A minibinder against a ribosomal protein acetyltransferase

The starting design was a helical minibinder of 68 residues, set against the ribosomal-protein-S18p-alanine acetyltransferase of Hyphomicrobiales. All structures and binding effects described here were computed, and none was measured.

Target sequence: MIFDRLWRPPSDAHVIPLRPDHARAMAALHAEAFARPWSAADLEAMTIDPMIVGDGLFLGRDRQPSGFALSRAVLDEAEILTVVIARRHHGKGFGKTLLAAHLGRVMARGVTDIFLEVEEGNRPAIALYEAFDFLHTGRRESYYVKTDGRRVAAQLMRRSSS

Starting design: KEEYVRFKKDFVALLRKLGFNDFADQLAALLKRLADDSEDQEAVKSEIKNVVSEWYVVKYGPGFISRI

The binder's first helix lay against target residues D49, P50, M51, L75 and R109. Its third helix ran from the target's L75 past V74 and R72 to M46, with binder K49 forming salt bridges to target D76 and E77. The C-terminal tail extended among the target's F34, W38, L81, Y143 and Y144.

The first variant carried Y4Q, replacing a first-helix tyrosine that rested on target L75. It was expected to be a stronger binder and became the running best. The glutamine lay against target R109 and hydrogen-bonded to its backbone, while binder K8 lost its packing against target M51. The new polar link probably outweighed the packing given up.

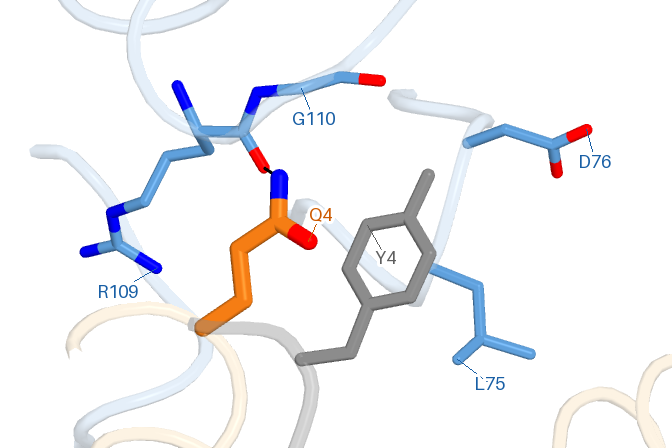
Y4Q near target L75, D76, R109 and G110, with the old side chain gray, the new one orange and target residues blue. The close-ups each come from a single predicted structure, whose polar contacts are dashed; the discussion ignores those that don't recur across predictions.

In the third helix, I48L exchanged an isoleucine that touched target L75 for its isomer. Predicted binding was about the same, and I48 stayed. Leucine also met L75, which suggests that this hydrophobic contact tolerated either pattern of branching.

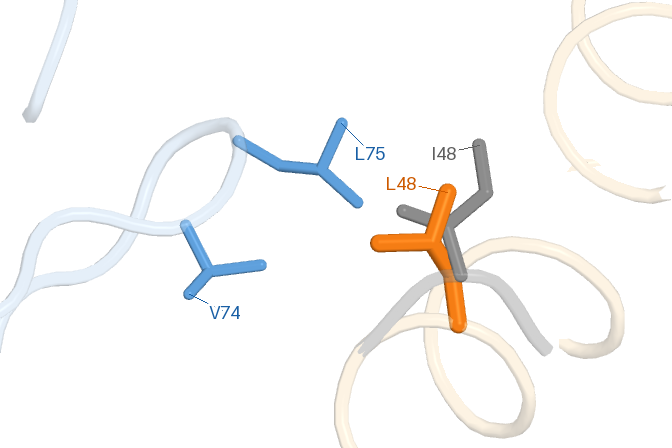
I48L beside target V74 and L75.

The replacement F11Y added a hydroxyl to a first-helix ring seated against target D49, P50 and M51. This variant was expected to be a far weaker binder than the running best. It could not be placed reliably on the target, so its contacts were unknown. The site may have offered neither room for the hydroxyl nor a partner to repay the cost of burying it.

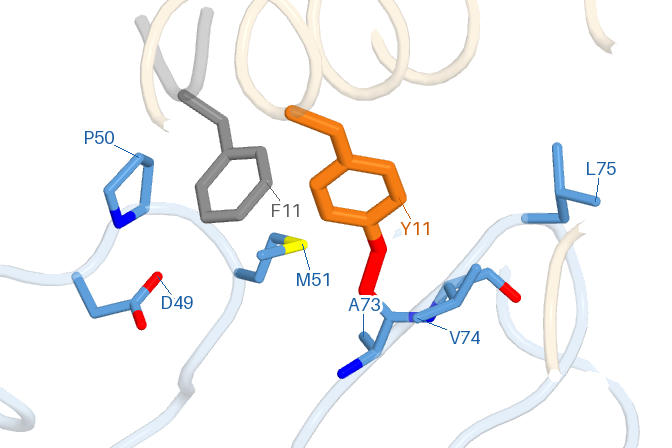
F11Y among target D49, P50, M51 and V74.

In the tail, S66K replaced a serine that touched target L81 and hydrogen-bonded to the backbone of target E117. The variant was expected to be neither appreciably stronger nor weaker, and the serine was retained. Lysine kept the L81 contact without the hydrogen bond, so that bond was apparently dispensable or its loss was offset.

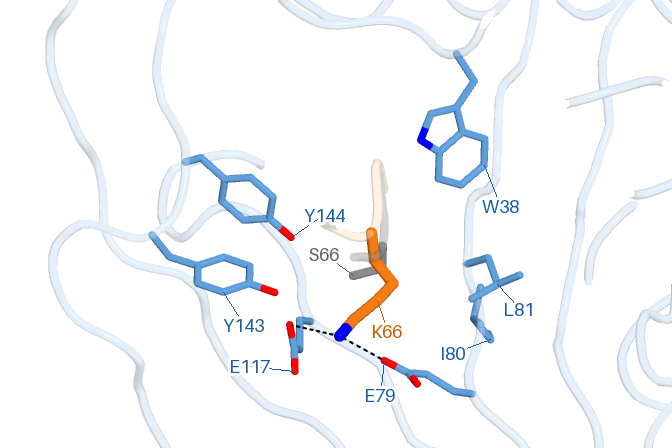
S66K with target W38, L81, E117 and Y144.

Binder Y60, in the third helix, lay against D42 and M46 of a target helix, and Y60E made it acidic. A much weaker binder was predicted, with no dependable bound arrangement. Glutamate probably gave up the ring's cover of M46 while bringing a negative charge close to D42.

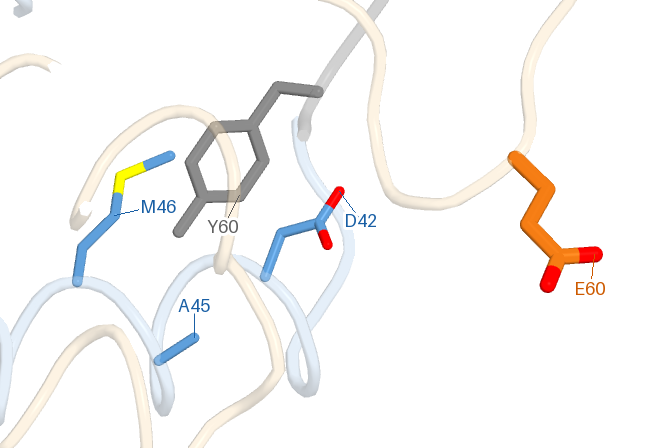
Y60E laid onto the earlier design's pose, near target D42, A45 and M46.

With D10F, a first-helix aspartate in contact with target P50 became phenylalanine. The result was expected to bind far more weakly, and its position on the target was uncertain. Aromatic rings often stack well on proline, but this site may have needed the smaller size or the charge of aspartate.

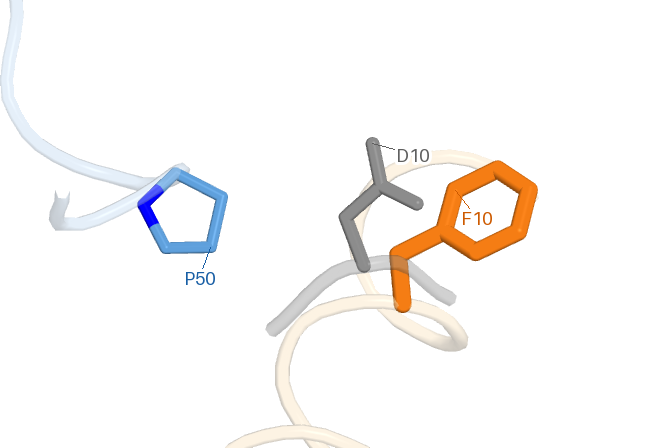
D10F next to target P50.

Another variant combined F11N with Y56P. Binder F11 covered target D49, P50 and M51, while Y56 in the third helix touched target D49 and R72 and hydrogen-bonded to D49. The pair was expected to make a much weaker binder and yielded no trustworthy complex. Asparagine offers little hydrophobic surface and proline disrupts helices, so either could have been responsible.

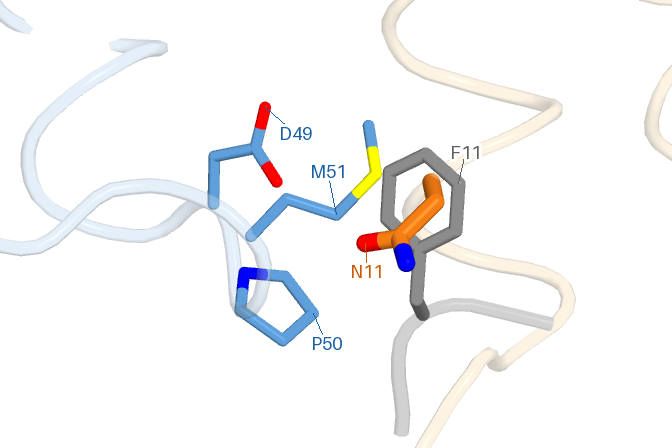
F11N with target D49, P50 and M51.

The replacement W55K put lysine in place of a third-helix tryptophan that only grazed target D49. Predicted binding fell sharply, and no clear binding mode remained. So slight a contact does not explain the loss. The tryptophan may instead have supported the binder's own fold or positioned its neighbors.

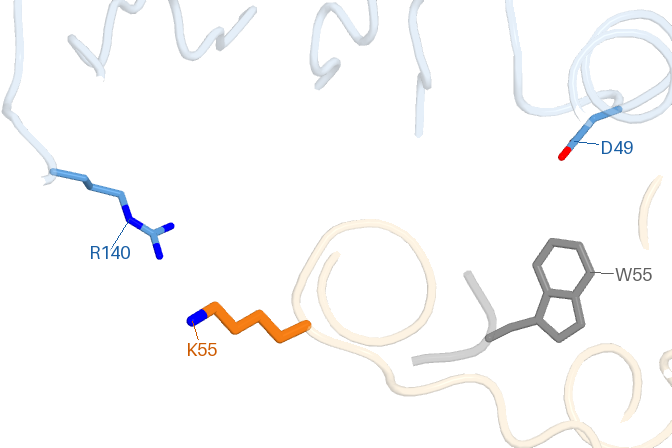
W55K laid onto the earlier design's pose, with target D49 and R140.

D10F was also paired with Y60R, altering the residues that met target P50 and target D42 and M46, respectively. This variant was expected to be a far weaker binder, and its placement was unresolved. Arginine might in principle pair with D42, but it did not rescue the design. Since D10F alone caused a large predicted loss, the effect of Y60R could not be separated.

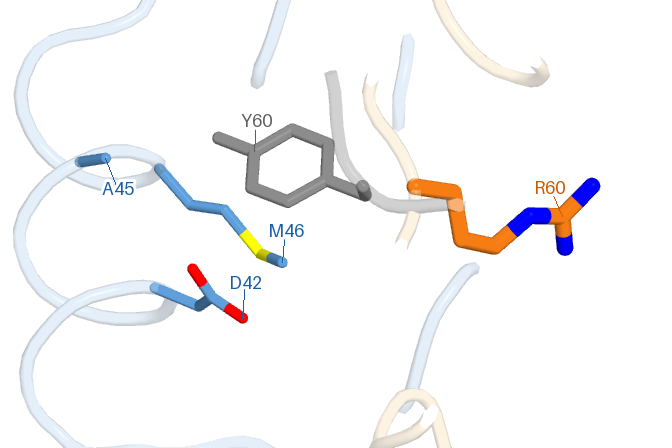
Y60R laid onto the earlier design's pose, near target D42, A45 and M46.

In V52W, a third-helix valine that sat against V74 on a target strand gave way to tryptophan. Much weaker binding was expected, and the model settled on no reliable geometry. The large indole probably could not fit where helix and strand approached closely.

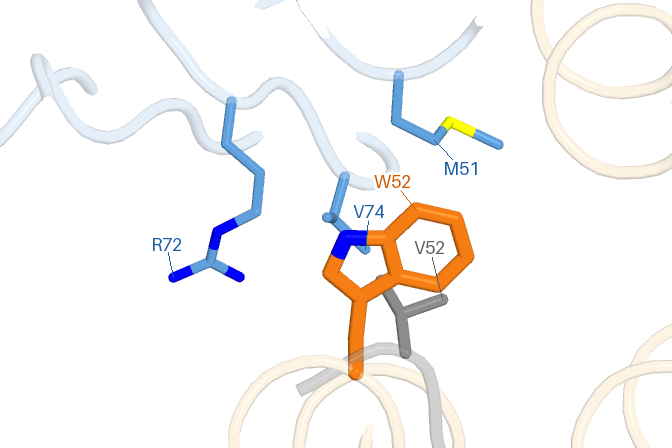
V52W facing target M51, R72 and V74.

The replacements I48V and Y56R were made together. The isoleucine had touched target L75, and the tyrosine had contacted target R72 and D49, hydrogen-bonding to the latter. The variant was expected to be a far weaker binder, with no credible docked structure. Placing arginine beside target R72 seems the likelier cause, although neither replacement was tested alone.

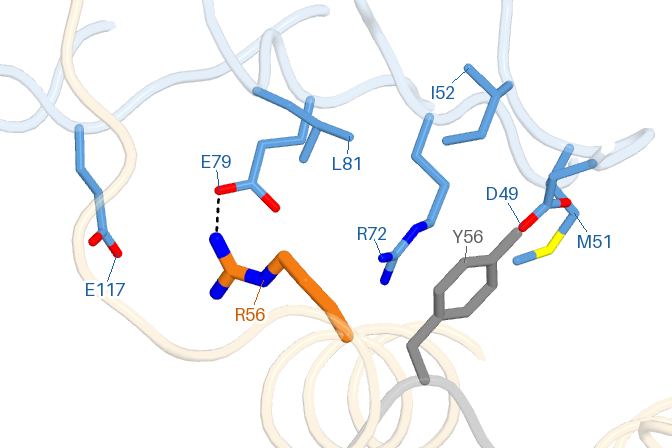
Y56R among target D49, I52, R72 and E79.

Binder K45, also in the third helix, leaned on target L75, and K45W replaced it with tryptophan. The prediction was for a much weaker binder whose contacts could not be assigned. Lysine can lay its flexible chain on a leucine while leaving its charge in water, an arrangement that a bulky, rigid ring may have been unable to match.

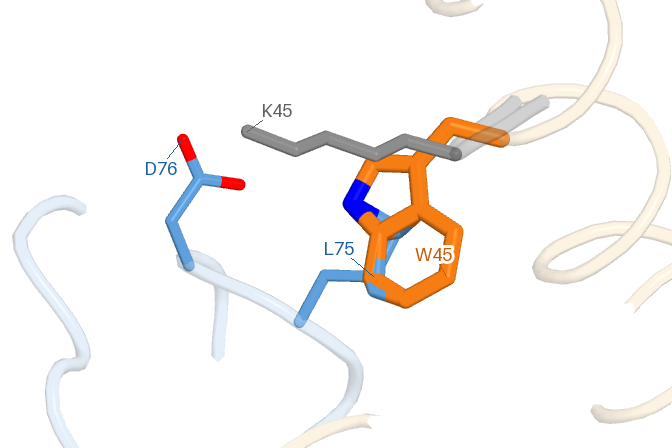
K45W beside target L75 and D76.

In the first helix, F7L replaced a phenylalanine lying against target R109. This variant was expected to be a stronger binder and was carried forward, with Y4Q, as the running best. Leucine still met R109, so the contacts did not explain the gain. A smaller side chain may simply have fitted more comfortably.

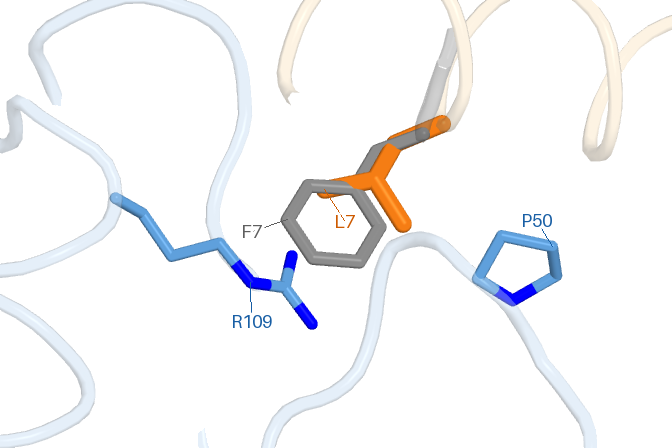
F7L with target P50 and R109.

Y56F removed only the hydroxyl from the tyrosine that hydrogen-bonded to target D49 and, in this design, nestled among target D49, I52 and R72. A far weaker binder was expected, and no convincing complex emerged. Because the ring was preserved, the result pointed to the hydroxyl, and probably its bond to D49, as an anchor. The proline and arginine variants had lacked this hydroxyl too.

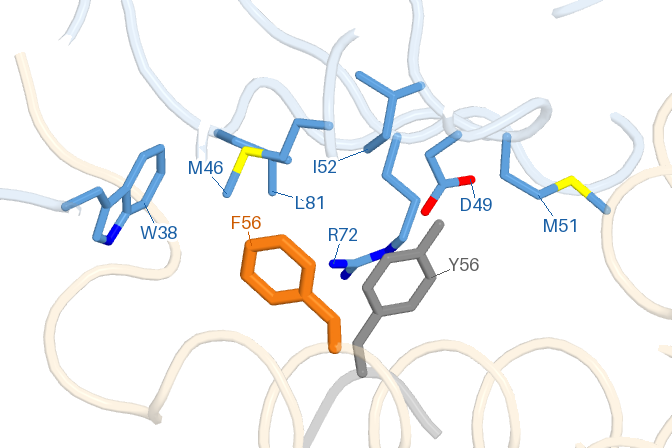
Y56F among target M46, D49, I52 and R72.

The replacement V52L lengthened the valine against target V74 by a single carbon. The variant was expected to be a much weaker binder and had no well-defined position on the target. Together with V52W, it suggested a tight space suited to valine's size and shape, where extra hydrophobic bulk was a liability.

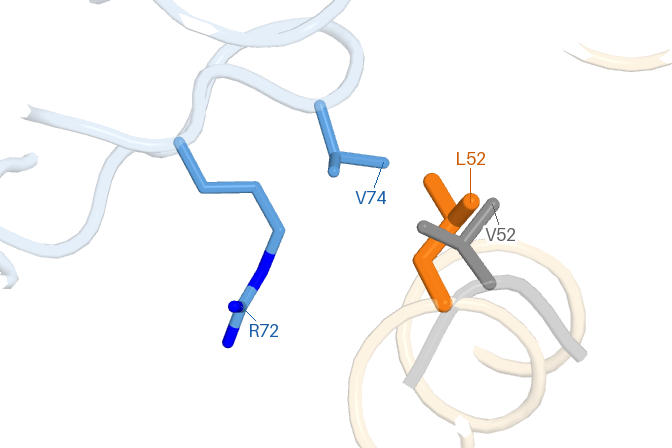
V52L facing target R72 and V74.

At the binder's N-terminus, K1N replaced a lysine that had no persistent contact with the target. The variant was expected to be a stronger binder, and it became the running best. The asparagine made no lasting contact either, so the interface offered no direct explanation.

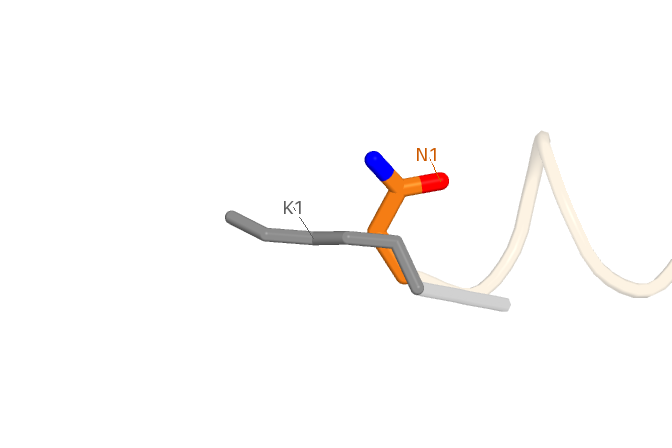
K1N, with no target residue close enough to be drawn.

K8L and I68Q were then introduced together. In the running best, K8 of the first helix only brushed target M51 and L75, and I68 at the tail's end only skimmed target F34, L81, T82 and N122. The combination was expected to be a stronger binder, and both replacements were kept. L8 settled against M51 and L75. Q68 hydrogen-bonded to target Y129 and the backbone of target I80 and E117, paired its own backbone with that of target E119, and lay against target L81, T82, V118 and Y129.

Nearby, binder N1 gained a hydrogen bond to the backbone of target R109, and Q4 shifted its packing from R109 to L75, bonding to the L75 backbone as well. Binder L7 lost packing against target P50, as did Y56 against target D49. A better hydrophobic match at position 8 and a polar anchor at position 68 were both plausible contributors, but neither was isolated.

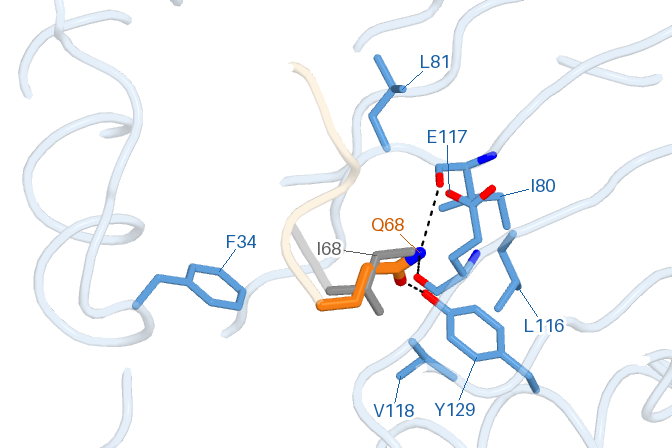
I68Q among target I80, L81, E117, V118 and Y129.

This variant was the best overall. It carried K1N, Y4Q, F7L, K8L and I68Q, had a confidently modelled interface, and was expected to be a far stronger binder than the starting design.

Final design: NEEQVRLLKDFVALLRKLGFNDFADQLAALLKRLADDSEDQEAVKSEIKNVVSEWYVVKYGPGFISRQ

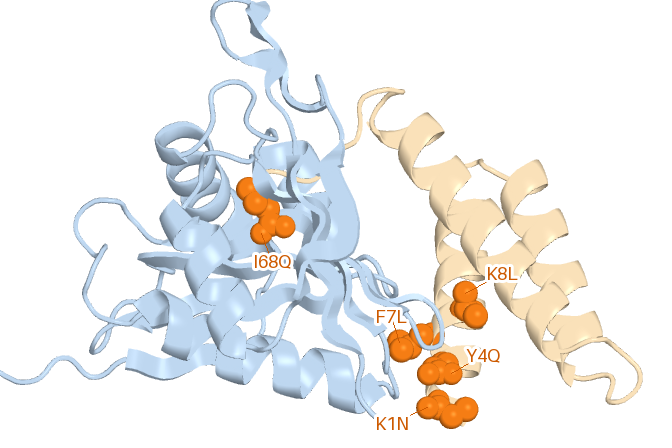
The whole final complex, with the target pale blue, the binder pale orange and the side chains that differ from the start as orange spheres.

Against this target, the predictions favor a closely fitted core on the binder: phenylalanine at 11 over target D49 to M51, valine at 52 against target V74, tyrosine at 56 with its hydroxyl available to target D49, and tyrosine at 60 over target M46. They also favor keeping D10, K45 and W55, whereas position 48 accepts isoleucine or leucine and position 66 serine or lysine. Around that core, they favor leucine at 7 and a glutamine at 4 that can bond to the target's backbone, along with asparagine at 1 and, as a pair, leucine at 8 and glutamine at 68. They weigh against extra bulk at 52, phenylalanine at 10, tryptophan at 45, lysine at 55, an acid at 60, and either adding a hydroxyl at 11 or removing the one at 56.